# Tuning a minibinder against ExbD

Target, the biopolymer transporter ExbD from Candidatus Desantisbacteria (possibly a single domain): MITAPLMMQPIMEVKLPKAVTVEGEEKENITVTIAMNGKIAVNEKEVTWGNFPAELTERIKRSTDKFVIIRADENASHGEMLKVMRIARDAGAKKQTIATEQKTK

Starting minibinder, 71 residues: SEAELLQFSKPVQKLFYEAIDIAVGEFDGPSDEAERRVVRLAKEVKKRTNLSEVQPLAIILTIAFERYMNQ

Structure prediction before any mutation:
């Protein structure tokens, strides 16, 4: 019967924050996108995984907030998500959030 | 934030906290074994919720990084 949980609001708040800090400009956030086909982008610029650490490091260096938002496709690899977070930490990120998008259509 | 875990059942909260504790250590010294444990716990959370496949890990890693930076 009823066992199930819930209610869930599927992670609404995770979807988010680039709007929250946008009073200033989305340019102050650094966004890393992980697609389901393994491609990765930094602020909409597609990069190879080999170039990704250097590209992210340069953007973090120029950033005042050093805040990285990681947007991961809901089918993205768990290992890729963790790899990106470690690279961002090593590149100097002061804060990271992972946002996921549900493909509901 | 960690407060948002209160919306989940107590058994699910325990899985989240166990995974978060392990993930905090991954920021100081990565370990393949620890990564596999975190991923396994994230999958247990997925089984008990209606979150998408990657959302449990996303929540775990976000909270773990916040703890890591504040300790």
């Amino acid at each position: 019967m009823i066992t199930a949980p819930l209610m869930m609001q599927p992670i609404m708040e995770v979807k988010l924050p680039k709007a929250v800090t946008v009073e200033g400009e989305e340019k102050e956030n650094i966004t890393v996108t992980i697609a389901m086909n393994g491609k990765i982008a930094v602020n909409e610029k597609e990069v190879t995984w080999g170039n990704f650490p250097a590209e992210l490091t340069e953007r973090i260096k120029r950033s005042t907030d050093k805040f990285v938002i990681i947007r991961a496709d809901e089918n993205a690899s768990h290992g890729e998500m963790l790899k990106v977070m470690r690279i961002a930490r090593d590149a100097g990120a002061k804060k990271q959030t992972i946002a996921t998008e549900q493909k509901t259509k | 934030s960690e407060a948002e875990l209160l919306q989940f059942s107590k058994p699910v909260q325990k899985l989240f906290y166990e995974a978060i504790d392990i993930a905090v250590g991954e920021f100081d010294g990565p370990s393949d074994e620890a990564e596999r444990r975190v991923v396994r716990l994230a999958k247990e959370v997925k089984k008990r919720t209606n979150l998408s496949e990657v959302q449990p890990l996303a929540i775990i890693l976000t909270i773990a990084f916040e703890r890591y930076m504040n300790q």

The site on ExbD combines a helical face, bearing His78, Met81, Leu82, Met85, Arg86 and Arg89, with a strand running from Lys95 to Ile98 and loop residues such as Glu74 and Thr100. The binder meets the helical face with its helices 2 and 3, while its helix 4 touches both that face and the strand.

Structures and outcomes here are computed rather than measured, with each binding change reflecting how a predictive model rates the interface. Each candidate is built on, and compared with, the best design so far, called the working design. Residues belong to the binder unless assigned to the target.

## Glutamine 7 to arginine

What happens when position 7, in helix 1, gains a positive charge?

Prediction: Affinity is expected to stay about the same. Neither glutamine nor arginine keeps a steady hold on the target, so the new charge apparently finds no partner. Gln7 stays.

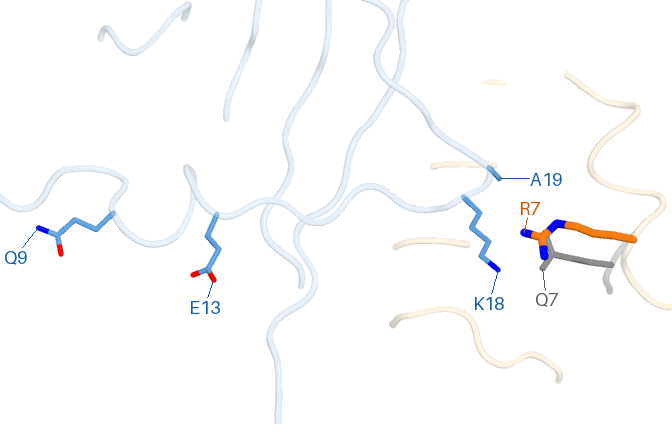
Glutamine 7 to arginine, with the old side chain in gray, the new one in orange, and target Gln9, Glu13, Lys18 and Ala19 in blue. Dashes in these pictures mark polar contacts in a single prediction; the text counts only contacts that most of the models share.

## Leucine 57 to asparagine

How does a polar amide compare with leucine at this position in helix 4?

Prediction: The substitution is expected to reduce affinity sharply. Leu57 rests against target His78 and Met81, whereas the asparagine candidate cannot be placed reliably on ExbD. An amide of similar size probably makes a poor replacement for that hydrophobic contact. Leu57 is retained.

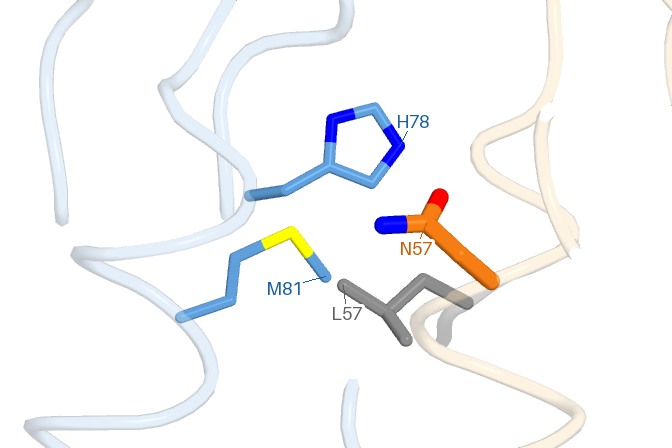
Leucine 57 to asparagine, laid onto the earlier pose, with target His78 and Met81.

## Glutamate 4 to aspartate, arginine 48 to tyrosine

What follows from shortening an acid in helix 1 and adding an aromatic ring to helix 3?

Prediction: Essentially no change in affinity is expected. Neither position engages the target consistently, before or after, and the pair is not adopted.

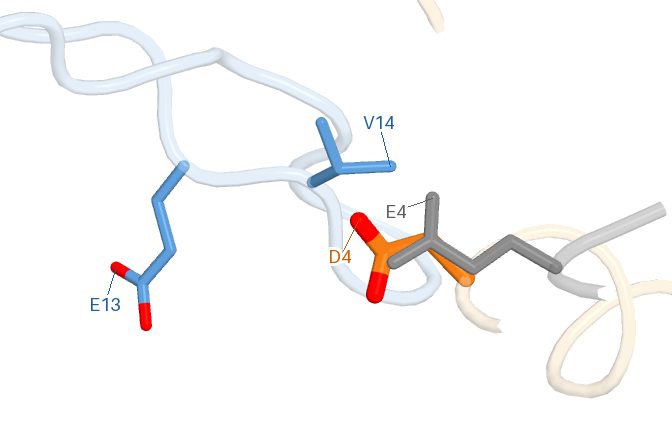
Glutamate 4 to aspartate, with target Glu13 and Val14.

## Arginine 48 to lysine

What does trading one positive side chain for another do in helix 3?

Prediction: Lysine is expected to enhance affinity. The binder shifts on the target, but neither Arg48 nor Lys48 makes a lasting contact with it, so direct contacts do not explain the gain. Lys48 enters the working design.

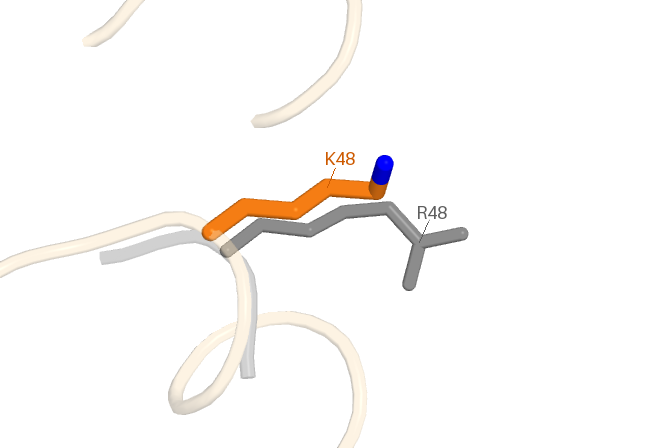
Arginine 48 to lysine, with no target residue near enough to draw.

## Phenylalanine 27 to asparagine

How does the binder respond when a ring in helix 2 becomes a small amide?

Prediction: This candidate is expected to reduce affinity. Phe27 lies against target Met85 and Arg89, while Asn27 only grazes that arginine. The binder moves, and Thr62 loses its hydrogen bond to the backbone of target Ile98. The ring's broad nonpolar surface may therefore help seat the whole binder. Phe27 stays.

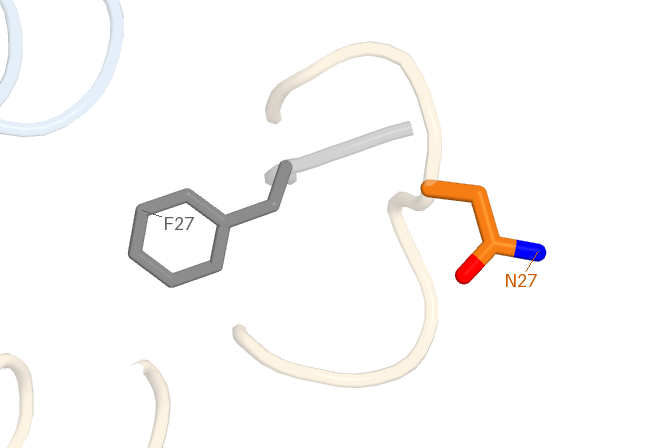
Phenylalanine 27 to asparagine, with the old binder laid onto the new pose and no target residue close enough to show.

## Glutamine 55 to tyrosine, alanine 58 to tryptophan

What is the effect of two new aromatic side chains in helix 4?

Prediction: Together they are expected to reduce affinity greatly. In the working design, Gln55 brushes target Thr100, Gln102 and Lys103, and Ala58 sits against target Ile98. The candidate has no convincing bound arrangement. Tryptophan may be too bulky for a space occupied by a methyl group, though tyrosine could also contribute. Both are dropped.

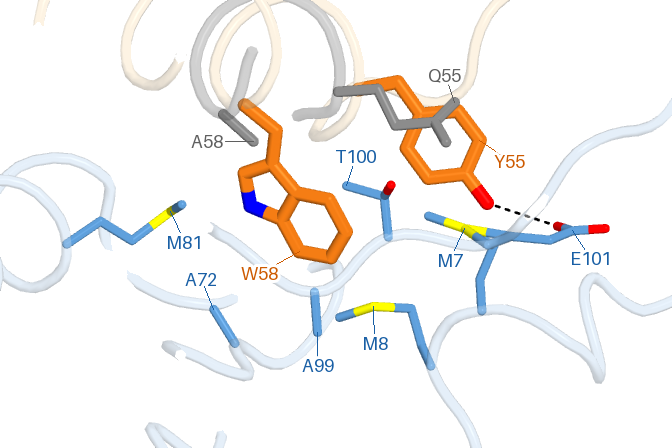
Alanine 58 to tryptophan and glutamine 55 to tyrosine, with target residues including Met81, Ala99 and Thr100.

## Glycine 29 to asparagine, serine 31 to threonine

What comes of these two substitutions in the loop after helix 2?

Prediction: The pair is expected to enhance affinity substantially. Neither position holds onto the target before or after, but contacts change elsewhere. Glu26 gains a hydrogen bond to target His78, and both Glu26 and Phe27 settle against target Leu82. Glu35 and Leu61 leave that leucine, and Phe27 stops packing against target Arg89.

Replacing flexible glycine and adding a branched threonine may reshape the loop and so adjust helix 2, although their separate roles are unknown. Both join the working design.

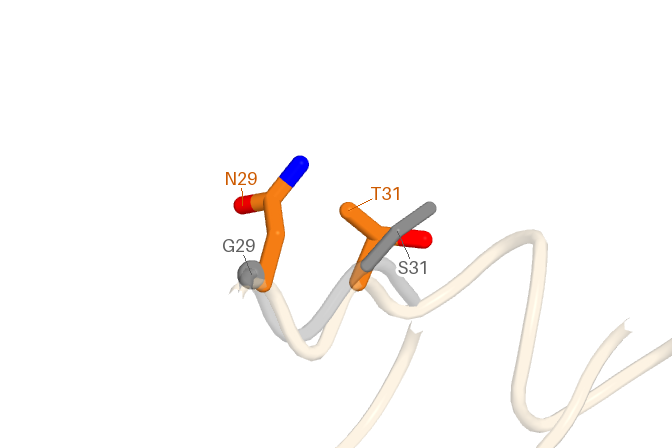
Glycine 29 to asparagine and serine 31 to threonine, with the old binder laid onto the new pose and no target residue within drawing range.

## Glutamate 4 to histidine, phenylalanine 27 to tyrosine

How does histidine in helix 1 fare alongside a hydroxyl added to the ring at position 27?

Prediction: A large reduction in affinity is expected. Phe27 nestles against target Leu82 and Met85, with backbone hydrogen bonds to target Arg86 and Arg89. Tyr27 keeps only the bond to Arg89 and leans on that residue instead.

In the shifted pose, Glu26 loses target His78 and Leu82, Glu35 trades target His78 for a salt bridge to target Arg86, and Leu61 gains hydrophobic contacts. The hydroxyl may suit the nonpolar patch poorly, but His4, despite making no steady contact, cannot be excluded. Neither is kept.

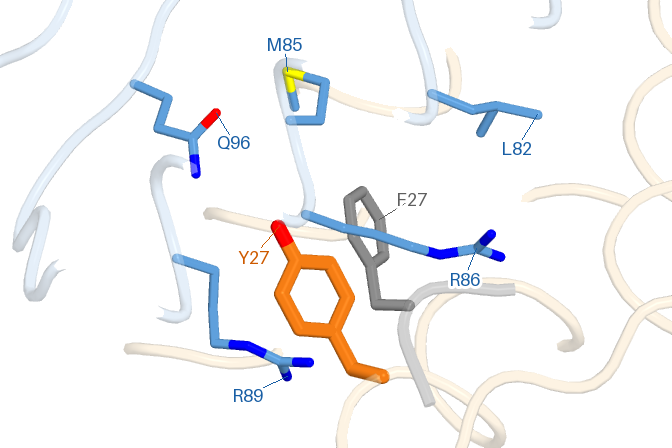
Phenylalanine 27 to tyrosine, with target Leu82, Met85, Arg86, Arg89 and Gln96.

## Valine 54 to threonine, phenylalanine 65 to tyrosine

What happens when two side chains in helix 4 each acquire a hydroxyl?

Prediction: The expected affinity is roughly unchanged. Thr54 keeps valine's contacts with target Glu74 and Thr100 but loses target Met81. Tyr65 still lies along target Met85, Lys95 and Gln96, while losing target Arg89. Similar shapes probably preserve enough of the fit. The working design keeps Val54 and Phe65.

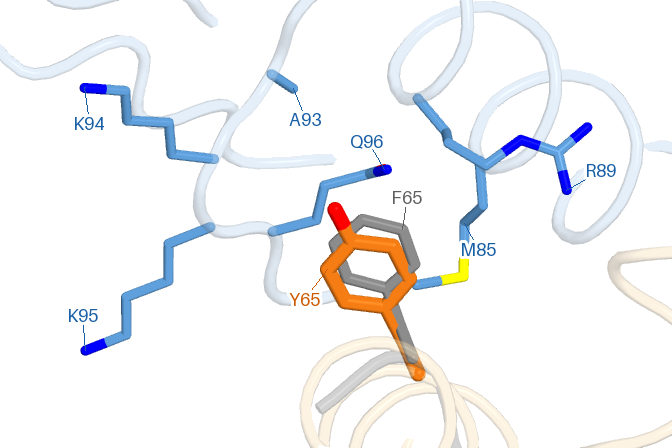
Phenylalanine 65 to tyrosine, with target residues including Met85, Arg89, Lys95 and Gln96.

## Glutamate 4 to isoleucine, glutamate 26 to methionine

What results when acids in helices 1 and 2 become hydrophobic residues?

Prediction: These substitutions are expected to reduce affinity markedly. Glu26 hydrogen-bonds to target His78 and rests on target Leu82; Met26 loses the bond and only skims the leucine. The binder shifts, and Phe27 loses target Leu82 and its backbone bond to target Arg86. Position 4 still has no stable contact, so the missing carboxylate at 26 is the likelier cause, though it is not tested alone. The pair is set aside.

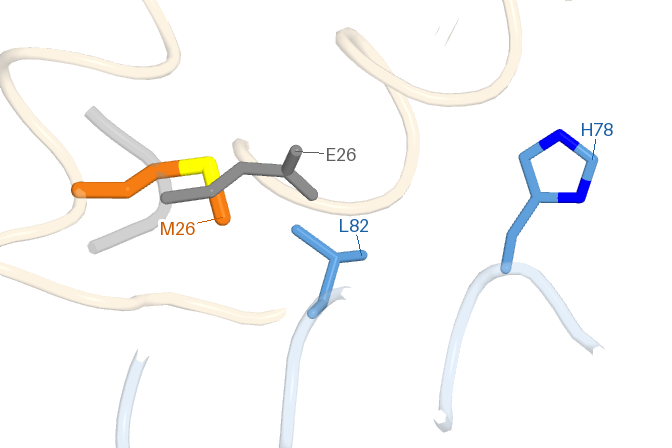
Glutamate 26 to methionine, with target His78 and Leu82.

## Alanine 58 to aspartate

How does a short acid compare with alanine in helix 4?

Prediction: Aspartate is expected to reduce affinity severely. Alanine's methyl group meets target Ile98, whereas the candidate finds no dependable position on ExbD. Pressing a larger, charged group against isoleucine would probably strip away its water without offering a polar partner. Ala58 remains.

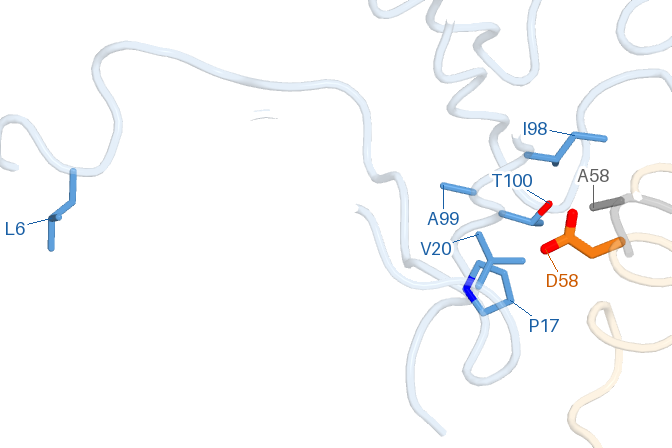
Alanine 58 to aspartate, with target residues including Ile98, Ala99 and Thr100.

## Phenylalanine 27 to serine, alanine 58 to isoleucine

What if a side chain shrinks in helix 2 while another grows in helix 4?

Prediction: The combination is expected to reduce affinity steeply. With no reliable bound pose, neither the Phe27 contacts with target Leu82 and Met85 nor the Ala58 contact with target Ile98 has a clear replacement. Serine may offer too little nonpolar surface, and branched isoleucine may crowd the target strand, but the effects cannot be separated. Neither carries forward.

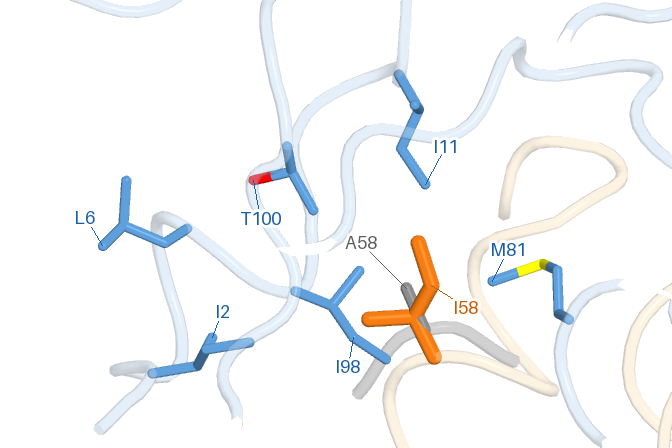
Alanine 58 to isoleucine, with target residues including Met81, Ile98 and Thr100.

## Methionine 69 to leucine

What does exchanging hydrophobic residues do near the end of helix 4?

Prediction: Leucine is expected to reduce affinity by a wide margin. Met69 lightly touches target Ala93 and Lys94, while Leu69 presses on target Arg89. The pose changes, and hydrogen bonds disappear between Phe27 and target Arg89 and between Thr62 and target Ile98. The branched side chain may gain its contact at the cost of the wider alignment. Met69 stays.

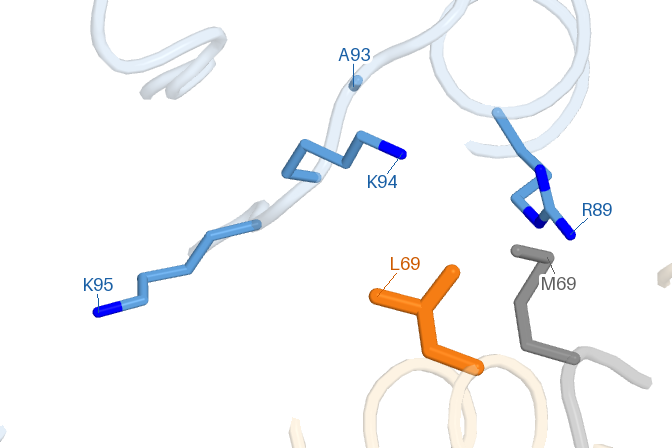
Methionine 69 to leucine, with target Arg89, Ala93, Lys94 and Lys95.

## Glutamate 4 to valine, alanine 64 to glycine

What follows when helix 1 gives up a charge and helix 4 a methyl group?

Prediction: This candidate is expected to enhance affinity. Neither position contacts the target steadily in either design, and glycine usually destabilizes helices, so the gain has no evident explanation at the interface. Val4 and Gly64 enter the working design together, with neither credited alone.

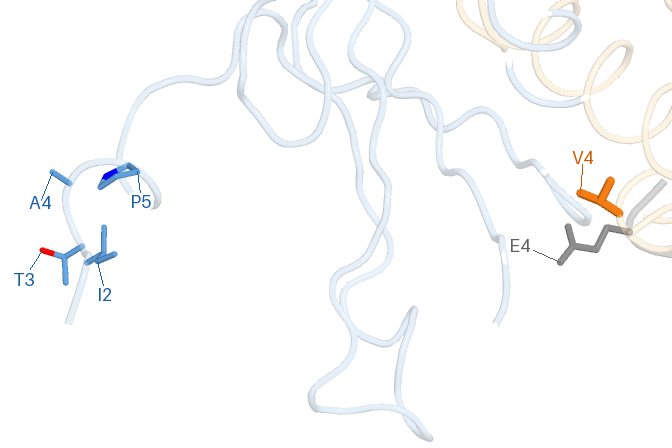
Glutamate 4 to valine, with target Ile2, Thr3, Ala4 and Pro5.

## Glutamate 35 to aspartate, tyrosine 68 to lysine

How do a shorter acid in helix 3 and a new positive charge in helix 4 affect binding?

Prediction: They are expected to reduce affinity strongly. Tyr68 lies against target Arg89 and hydrogen-bonds to it, while Lys68 has no steady partner, perhaps because like charges repel. Position 35 moves from target His78 to target Leu82 and forms a salt bridge with target Arg86.

As the binder shifts, Glu26 also pairs with that arginine but loses target His78, and both Glu26 and Phe27 leave target Leu82. The new salt bridges apparently cannot offset the losses. Either substitution could be responsible, and both are discarded.

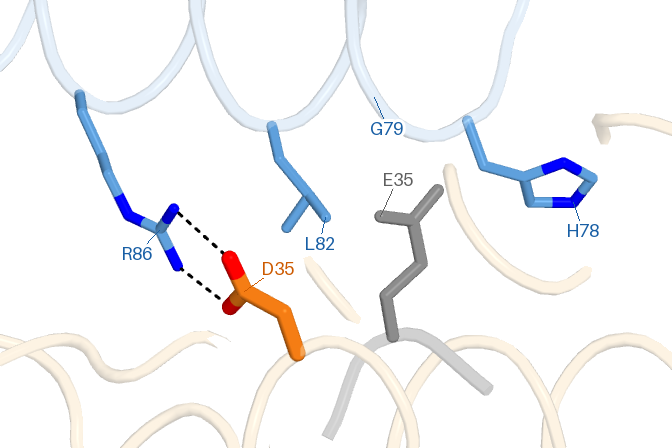
Glutamate 35 to aspartate, with target His78, Gly79, Leu82 and Arg86.

## Valine 54 to methionine, glutamine 55 to serine

What happens when one side chain lengthens and its neighbor shortens at the start of helix 4?

Prediction: Reduced affinity is expected. Met54 retains contact with target Glu74, Met81 and Thr100 and also reaches target Ala76. Gln55 now hydrogen-bonds to target Thr100 and lies against target Gln102, but Ser55 scarcely reaches the threonine. Losing glutamine's reach may outweigh the added contact, or methionine may itself fit less well. Val54 and Gln55 remain.

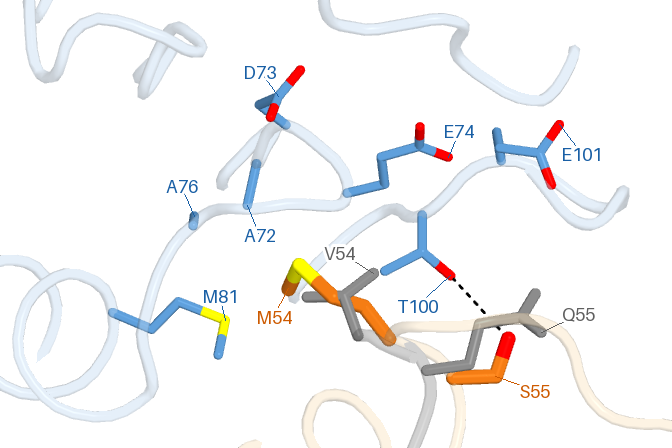
Valine 54 to methionine and glutamine 55 to serine, with target residues including Glu74, Ala76, Met81 and Thr100.

## Asparagine 50 to leucine, glutamate 53 to valine

What is the effect of making the loop before helix 4 more hydrophobic?

Prediction: The pair is expected to reduce affinity greatly. Neither position has a persistent target contact, before or after. Elsewhere, Gln55 gains packing against target Thr100 and Leu61 against target Met85, while Phe27 loses its backbone bond to target Arg86. These changes hardly explain so large a loss, though the loop's shape may depend on its polar residues. The pair is not adopted.

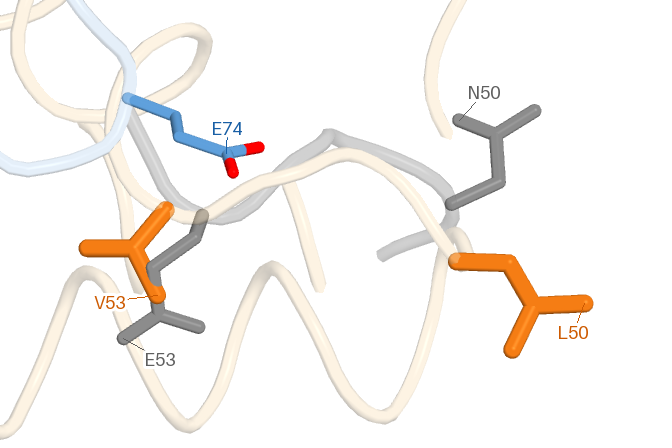
Glutamate 53 to valine and asparagine 50 to leucine, with target Glu74.

## The resulting design

The best design overall: SEAVLLQFSKPVQKLFYEAIDIAVGEFDNPTDEAERRVVRLAKEVKKKTNLSEVQPLAIILTIGFERYMNQ

It carries glutamate 4 to valine, glycine 29 to asparagine, serine 31 to threonine, arginine 48 to lysine and alanine 64 to glycine. Its interface is modelled with confidence, and its predicted affinity is far above that of the start, although none of these residues steadily touches ExbD.

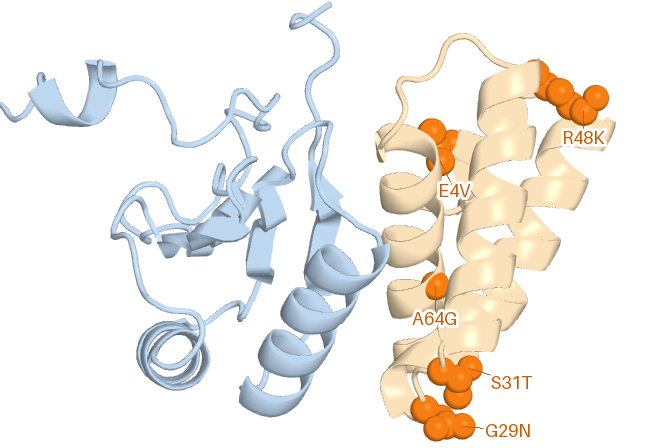
The final complex, with the target in pale blue, the binder in pale orange and side chains that differ from the start as orange spheres.

## What ExbD wants from a binder

The predictions favor a largely hydrophobic face on helix 4. Val54, Leu57 and Leu61 gather around target Met81, a small Ala58 meets target Ile98, and an aromatic ring at 65 spans target Met85 and the strand. Polar groups with sufficient reach complete this face, with Gln55 bonding to target Thr100, Thr62 to the backbone of target Ile98, and Tyr68 to target Arg89.

Along the target helix, they favor Phe27 against target Leu82 and Met85, and glutamates at 26 and 35 beside target His78. Val38 and Val39 also meet that histidine, while Asp28 forms a salt bridge with target Arg89.

The predictions disfavor a polar amide at 27 or 57, an acid at 58 and leucine at 69. Paired substitutions also suggest avoiding bulk at 58, lysine at 68 and a hydrophobic loop at 50 and 53. Extra contacts alone do not ensure a predicted gain. The favored approach is to preserve the contacting side chains and explore the positions around them, especially the loop after helix 2.